The target is an MGMT family protein from Brevibacterium, a relative of the proteins that repair alkylated guanine in DNA. Its site is mostly helical, formed by the N-terminal helix, a helix near the C-terminus and neighboring loops, and it mixes charged side chains with aliphatic ones.

Target sequence: MDELRAELVLRAAESVPAGRIAPYGMLGRITGTGARFVGRVMAVYGREVPWWRVTNAKGELPPELLTRAREKWHLEGIPLDPPSARIRRCLADEDELRCRWEPRITDIVGATDPVDAGDRTTTEGGP

The binder was an antibody Fv, which started as: VH: EVQLVESGGGVVQPGGSLRLSCVASGFTSNARTLNWVRQAPGKGLEWVAFVGKYEKLIYYAESVRGRFTISRDDSKNTVFLQMDSLRPEDTAIYYCAKYQLISFYSPGGFYFAHWGQGTLVTVSS VL: QSALTQPASVSGSPGQSITISCTGTTSDVGGLKYVSWYQQHPGKAPKAIIFDVSKRPSGISNRFSGSKFGNTASLTISGLQAEDEADYYCAAPISSVSVLFGGGTKVTVL

Co-folded model of the target and the binder:
Amino acid sequence: MDELRAELVLRAAESVPAGRIAPYGMLGRITGTGARFVGRVMAVYGREVPWWRVTNAKGELPPELLTRAREKWHLEGIPLDPPSARIRRCLADEDELRCRWEPRITDIVGATDPVDAGDRTTTEGGP
Amino acid sequence: EVQLVESGGGVVQPGGSLRLSCVASGFTSNARTLNWVRQAPGKGLEWVAFVGKYEKLIYYAESVRGRFTISRDDSKNTVFLQMDSLRPEDTAIYYCAKYQLISFYSPGGFYFAHWGQGTLVTVSS
Amino acid sequence: QSALTQPASVSGSPGQSITISCTGTTSDVGGLKYVSWYQQHPGKAPKAIIFDVSKRPSGISNRFSGSKFGNTASLTISGLQAEDEADYYCAAPISSVSVLFGGGTKVTVL
Repeated sequence: MDELRAELVLRAAESVPAGRIAPYGMLGRITGTGARFVGRVMAVYGREVPWWRVTNAKGELPPELLTRAREKWHLEGIPLDPPSARIRRCLADEDELRCRWEPRITDIVGATDPVDAGDRTTTEGGP
Repeated sequence: EVQLVESGGGVVQPGGSLRLSCVASGFTSNARTLNWVRQAPGKGLEWVAFVGKYEKLIYYAESVRGRFTISRDDSKNTVFLQMDSLRPEDTAIYYCAKYQLISFYSPGGFYFAHWGQGTLVTVSS
Repeated sequence: QSALTQPASVSGSPGQSITISCTGTTSDVGGLKYVSWYQQHPGKAPKAIIFDVSKRPSGISNRFSGSKFGNTASLTISGLQAEDEADYYCAAPISSVSVLFGGGTKVTVL
């Protein structure tokens, strides 16, 4: 697994505000890693972050986590029981989440915008 | 802007211990990923250890596994390398060094963008 | 134990171009997919001069260029100057956090 990108994902998960949910796809877009990689990172390393705030697109978690997740959801006012009916009411705002995340990763991507490093490498091929 | 300052080097006998420190500045107060890289006298560079923010994200070179322990104090932006059971082949300048990703789109791509000045460890009988 | 293979030394006259090779040993090093180069003057820390095969960090002279063909990466120094006299190391990631360095090349400016 790419552990430096796993750090990026875990720090994005930590940036999700209490009472809000970020689907794997949202974190995947923010970190530039994709939803599948986010799911793998959460499965392997997720215990150290607010994992109950990170779900699939339907607001679902693995069944073995549901008892603990419901406790956390209750404490934070997250209405995911039943999950699919209510995820819209607690989705994190992707742009706000990106703004919370970017200052937290400067030790890996530098103090400048992470997009600047990528843009420099794609100047020839970029739109 | 990013500055890394090592300290704690010295002379020690085989089997002894030393603790190195690396103080980081010039980025967020959460300086959470760092490496140690060493260079034996007249020799090349060798990666030694990495510490990330999370407990499962700590890694060692095989040559030091079980003898060296990397840790951090985020309140002081400091990373430590505890070196136990030191051997003559551990004699080196120890640099702290910091990865930077080459881009979001290049899985497994990074380089050492920042280096400290180094601290000398001498293990002699 | 394994290192990327570099020549022990390379020399050139002021104003000339020199090239330092760096050869990988396996396909899991990716044919040096993410090779980086470091300059080290005597008594000083290493400094990154090339990353991602051919890209220069901010502040690095365009006299330094990098390339790759197959399992061999190359660092070229054009317009050789006395200040370029140093040791040069290539490096490549061999896992997500571990790095393999070359043995180093001493550049002498004649």

All structures and binding outcomes here are computational predictions, and none has been measured experimentally. Numbering runs sequentially along each chain. Binder residues are marked heavy or light, and unmarked residues belong to the target. Each mutant was compared with the parent, the best design up to that point.

Heavy Lys53→Arg with heavy Pro107→Leu ranked far lower than the starting design. In CDR-H2, the lysine had formed a salt bridge with Glu14 and a backbone hydrogen bond to Glu7, while the CDR-H3 proline only grazed Asp2 and Arg5. The mutant had no reliable pose. Arginine keeps the charge, so its bulkier tip or the loss of proline's constraint on the loop may have been responsible.

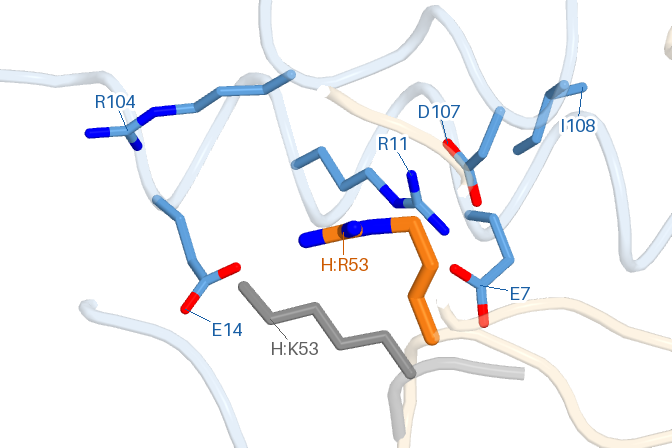
Heavy Lys53→Arg overlaid on the parent's pose near Glu7, Arg11 and Glu14, with the old side chain gray, the new one orange and target residues blue. Throughout, dashed lines are the polar contacts of just the one model drawn; the text follows the consensus of the predictions, so the two can differ.

With heavy Tyr99→Ile and heavy Phe104→Lys, both in CDR-H3, predicted affinity was higher. The isoleucine lay against Leu4, as the tyrosine had. The phenylalanine had rested on Thr31 and Trp101, whereas the lysine ran along Trp101, Ile105 and Val109 and formed a salt bridge with Glu102. Its aliphatic stem and charged tip plausibly suited that mixed surface, although backbone hydrogen bonds to Arg5 and Asp107 were lost and neither edit was tested alone. Both were carried forward.

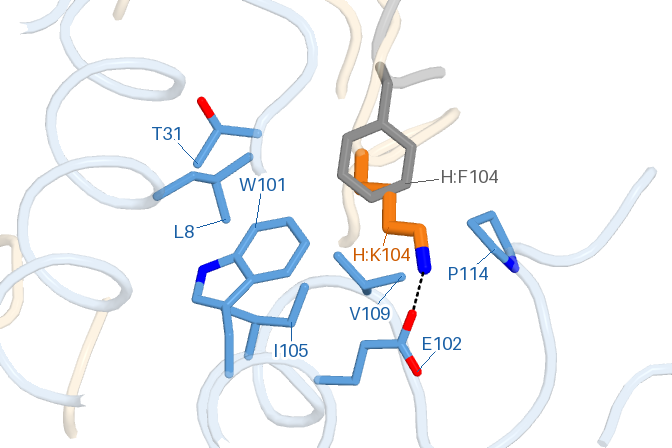
Heavy Phe104→Lys among Thr31, Trp101, Glu102, Ile105 and Val109.

Light Lys55→Val left predicted binding about the same. This CDR-L2 position traded contact with Asp116 for Gly118 and Arg120, all in the target's C-terminal tail, which apparently contributed little. The parent stayed.

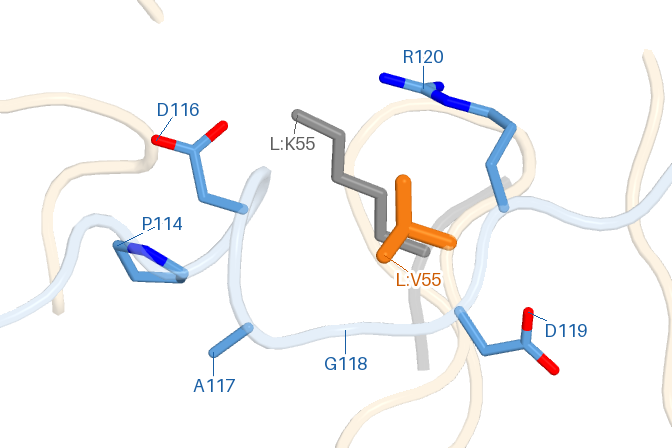
Light Lys55→Val beside Asp116, Gly118 and Arg120.

The mutant carrying heavy Tyr54→Asn and heavy Ser106→Thr was expected to be a far weaker binder, and it could not be placed with confidence. The CDR-H2 tyrosine had lain against Glu7, Leu10, Arg11, Glu48 and Val49, hydrogen bonding to Glu14 and the Arg11 backbone. Asparagine offers neither that surface nor that reach. The CDR-H3 serine had scarcely met Arg5, so the missing ring was the more obvious suspect.

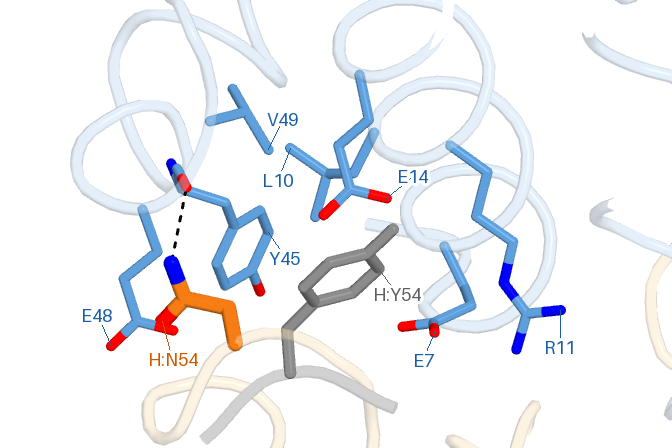
Heavy Tyr54→Asn amid Glu7, Leu10, Arg11, Glu14, Glu48 and Val49.

Predicted affinity was far lower for heavy Gly52→Ser with heavy Gly108→Ser, and no dependable pose emerged. The first glycine, in CDR-H2, had just brushed Glu7, and the second, in CDR-H3, had made a backbone hydrogen bond to Asp2. Glycine permits close approaches and unusual backbone angles, and serine may have disturbed these at either position.

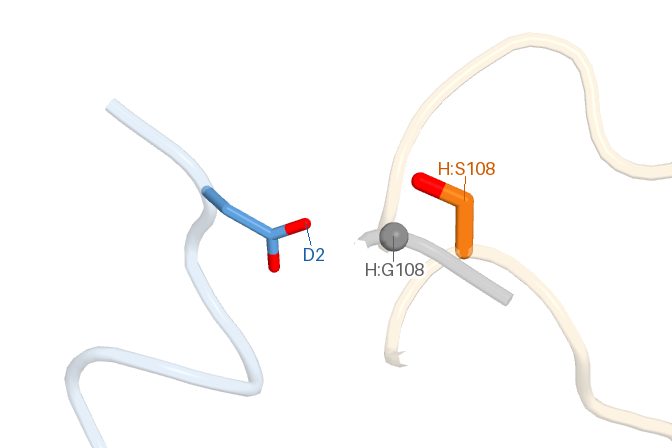
Heavy Gly108→Ser next to Asp2.

Heavy Asn30→Lys ranked level with the parent and was not kept. Either side chain at this CDR-H1 position made only glancing contact with Asp107, so the added charge found no salt bridge. Elsewhere, heavy Lys53 came close to the like charge of Arg104.

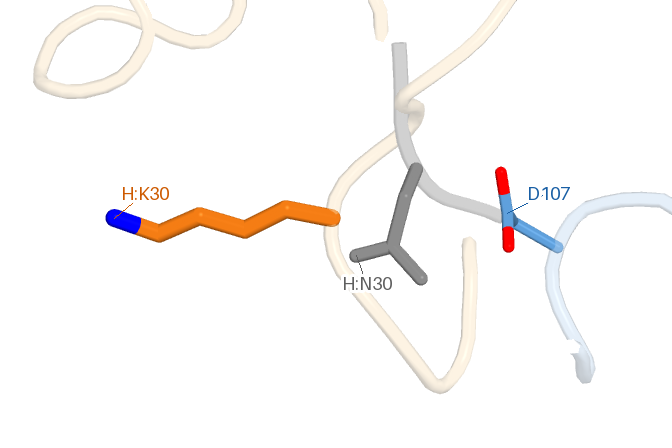
Heavy Asn30→Lys near Asp107.

For heavy Phe50→Leu with heavy Glu55→Gly, both in CDR-H2, predicted binding was far weaker and the pose was unresolved. The phenylalanine had covered Leu4. The glutamate had made a backbone hydrogen bond to Glu48 while sitting near its negative charge. Any relief of that repulsion was presumably outweighed by poorer cover of Leu4 or a looser loop.

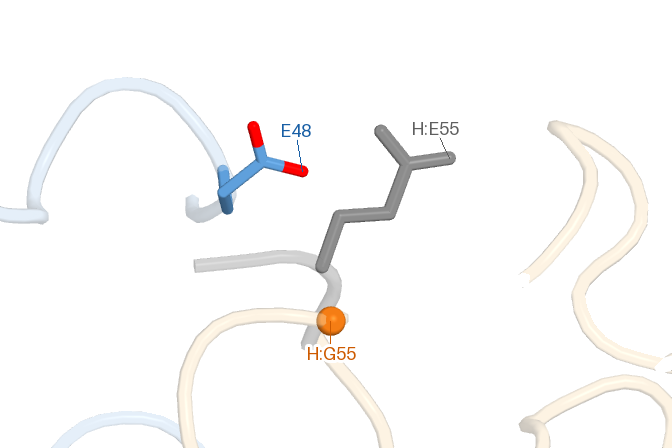
Heavy Glu55→Gly beside Glu48.

Heavy Leu101→Glu together with light Arg56→Pro ranked far lower, with no credible placement on the target. The CDR-H3 leucine had nestled among Leu4, Leu8, Ile108 and Val109, its backbone hydrogen bonded to that of Ile108. Burying a carboxylate there would probably be costly. The CDR-L2 arginine had touched Ala117, and proline could also have distorted its loop.

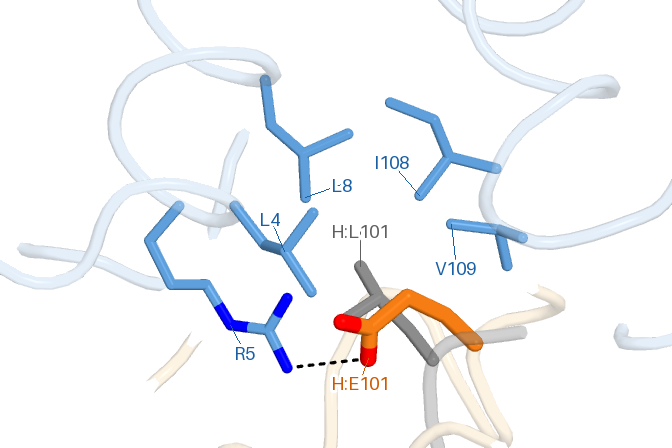
Heavy Leu101→Glu among Leu4, Leu8, Ile108 and Val109.

Combining heavy Ile99→Arg with heavy Pro107→Leu gave far lower predicted affinity and no trustworthy pose. The isoleucine had contacted Leu4 and the proline Arg5. A charge beside Leu4 was a plausible liability, but the proline edit had now appeared in two such mutants and remained equally suspect.

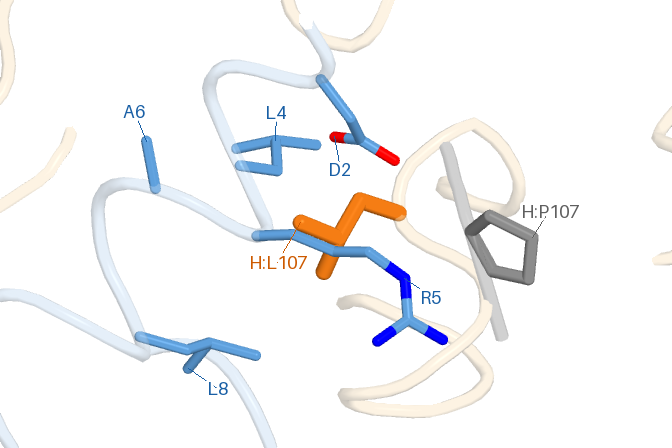
Heavy Pro107→Leu overlaid on the parent's pose near Asp2, Leu4 and Arg5.

Light Phe51→Tyr made no appreciable difference to predicted binding and was left behind. Neither ring at this framework position held a lasting contact with the target. Elsewhere, CDR-H1 gained contacts with Arg104 and Thr106, while heavy Lys98 lost its salt bridge to Asp107.

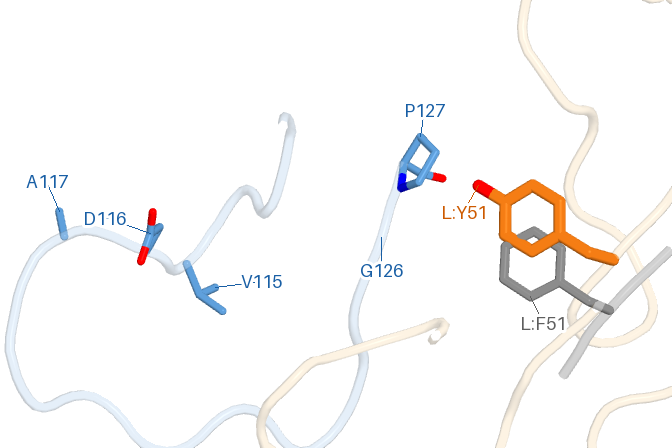
Light Phe51→Tyr with Val115, Asp116 and Ala117.

With heavy Tyr59→Arg and heavy Phe110→Tyr, the design was expected to be a stronger binder. In CDR-H2, the arginine preserved the tyrosine's contact with Glu3 and hydrogen bond to Tyr45, and it added a salt bridge to Glu3. The new CDR-H3 tyrosine sat on Leu4 as the phenylalanine had, and heavy Leu57 picked up Ala6. The charge pairing was the likeliest explanation, though it was not isolated. This mutant became the parent.

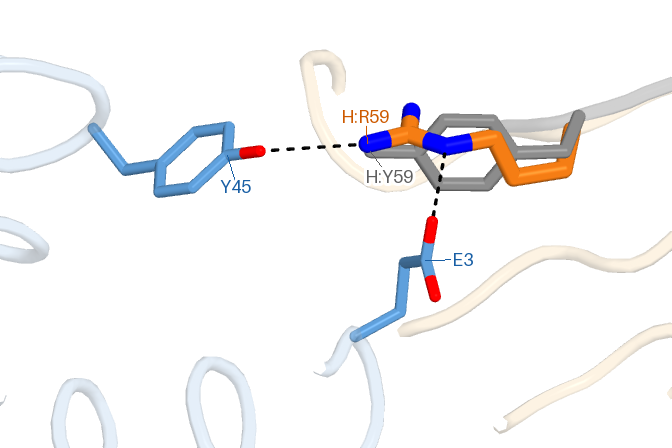
Heavy Tyr59→Arg with Glu3 and Tyr45.

Predicted binding was weaker for heavy Tyr54→Gly with heavy Leu57→Ile. Glycine retained none of the tyrosine's contacts. The isoleucine, also in CDR-H2, kept Glu3, Ala6, Glu7 and Tyr45 and added Leu10, while heavy Lys56 left Tyr45 for Leu10 and a salt bridge with Glu14. These neighbors seemed to compensate only partly for the ring.

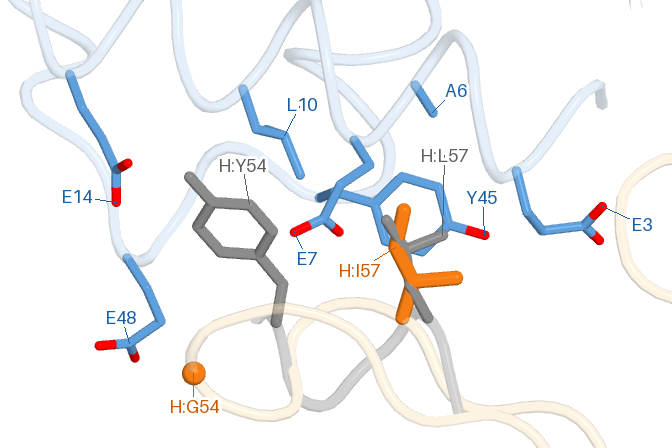
Heavy Tyr54→Gly and heavy Leu57→Ile with Glu3, Glu7, Leu10, Glu14 and Tyr45.

Heavy Tyr105→Lys ranked higher and was carried forward. The CDR-H3 tyrosine had rested on Thr31 and Gly32 with a backbone hydrogen bond to Arg5, yet the lysine only skimmed Arg5 and Gly32. Heavy Lys104 also lost Trp101, Val109 and its Glu102 salt bridge. The gains lay in CDR-H1, where heavy Phe27 reached Thr106 and heavy Thr28 hydrogen bonded to Thr106 and the Pro103 backbone. Removing the ring may have let that loop seat better, but the local contacts did not explain the result.

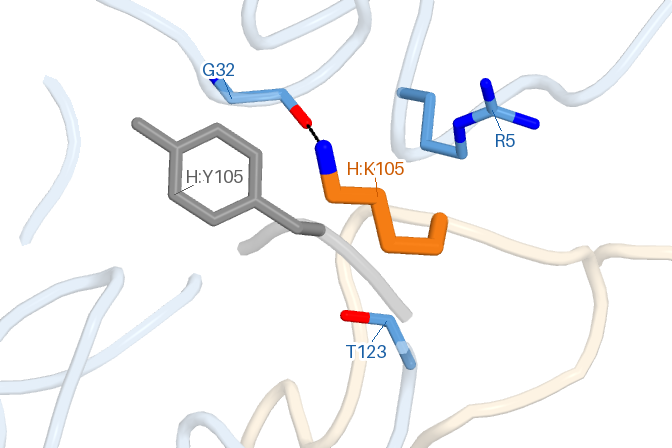
Heavy Tyr105→Lys near Arg5 and Gly32, with the parent overlaid on the new pose.

Predicted affinity was essentially unchanged by heavy Leu101→Pro with heavy Ser106→Leu, so the parent stood. Proline, which has no amide hydrogen, lost the backbone bond to Ile108 but contacted Asp107 through Gly110. The new leucine reached Leu8 and Val109, where the serine had only brushed Asp2 and Arg5. The pose shifted and CDR-H1 exchanged some contacts, so fresh nonpolar packing perhaps offset the losses.

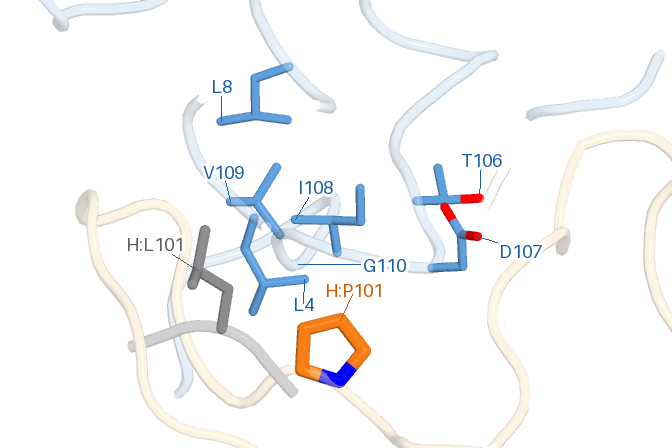
Heavy Leu101→Pro against Asp107, Ile108, Val109 and Gly110.

Heavy Ser29→Asp lowered predicted affinity. The CDR-H1 serine had touched Arg104 and hydrogen bonded to Asp107, with its backbone bonded to Pro103 and Thr106. Aspartate made no stable contact, and the preceding residues lost their hold on Pro103 and Thr106. Repulsion from Asp107 probably pushed the loop away.

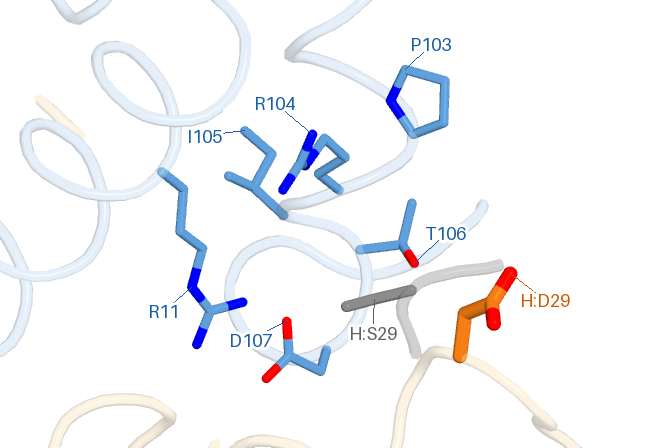
Heavy Ser29→Asp near Pro103, Arg104, Thr106 and Asp107.

Heavy Gly52→Arg was expected to be a far weaker binder and yielded no convincing pose. The glycine had sat just within reach of Glu7 and Arg11. Together with the earlier serine mutant, this suggested that there was little room for a side chain, even one that might pair with Glu7.

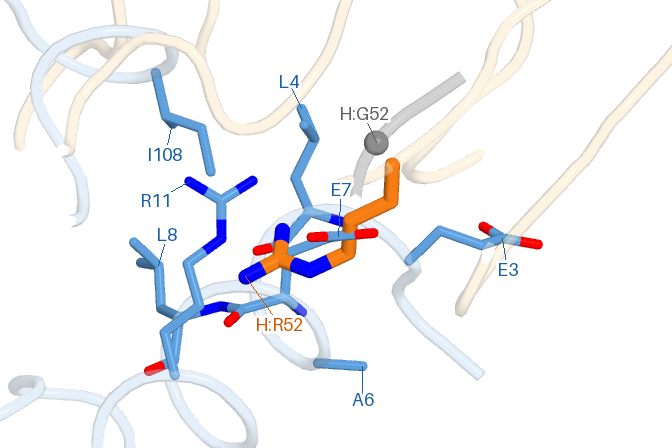
Heavy Gly52→Arg overlaid on the parent's pose near Glu7 and Arg11.

Heavy Arg59→Lys with heavy Ile99→Leu ranked far lower. The lysine hardly reached Glu3, losing both the salt bridge and the hydrogen bond to Tyr45, while the leucine still met Leu4. The pose shifted, and CDR-H1 lost contacts with Pro103 and Thr106. Charge alone apparently could not replace arginine's reach and hydrogen bonding, though the leucine's different branching may have contributed.

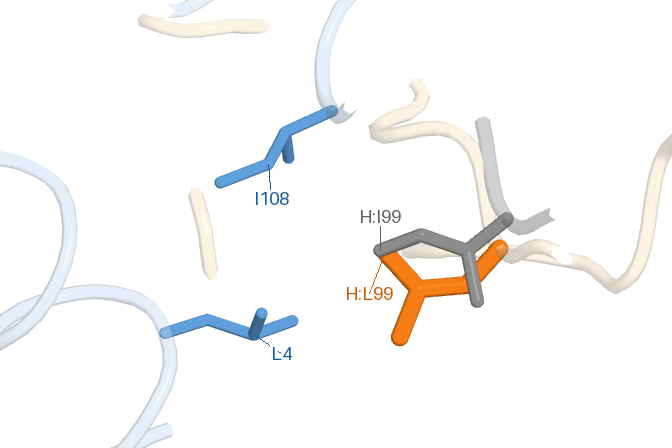
Heavy Ile99→Leu beside Leu4 and Ile108.

The best design overall carried heavy Tyr59→Arg, Tyr99→Ile, Phe104→Lys, Tyr105→Lys and Phe110→Tyr, with the light chain unchanged. Its predicted binding was far stronger than the starting design's, and its interface was modeled with confidence.

Final sequence: VH: EVQLVESGGGVVQPGGSLRLSCVASGFTSNARTLNWVRQAPGKGLEWVAFVGKYEKLIRYAESVRGRFTISRDDSKNTVFLQMDSLRPEDTAIYYCAKIQLISKKSPGGYYFAHWGQGTLVTVSS VL: QSALTQPASVSGSPGQSITISCTGTTSDVGGLKYVSWYQQHPGKAPKAIIFDVSKRPSGISNRFSGSKFGNTASLTISGLQAEDEADYYCAAPISSVSVLFGGGTKVTVL

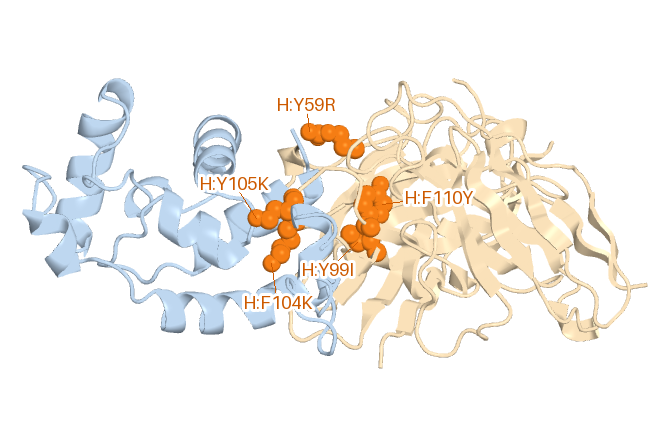
The final complex, with the target pale blue, the binder pale orange and side chains that differ from the start as orange spheres.

For this target, the predictions favored nonpolar cover over Leu4, Ile108 and Val109, supplied by heavy Phe50, Ile99, Leu101 and Tyr110. Around it they favored a large hydrogen-bonding aromatic at heavy 54 spanning Glu7 to Glu14, lysine at heavy 53 for Glu14, and arginine at heavy 59 for Glu3 and Tyr45. Small hydroxyl residues at heavy 28 and 29 suited the stretch from Pro103 to Asp107. At heavy 105, lysine was preferred to tyrosine despite making little contact.

The clearest things to avoid were a bulky side chain at heavy 52 and an acid at heavy 29. Paired edits also cautioned against charges in the nonpolar patch, smaller residues at heavy 50 or 54, lysine at heavy 59, and replacing heavy Pro107 or Gly108. Single edits at heavy 30, light 51 and light 55 offered no predicted gain.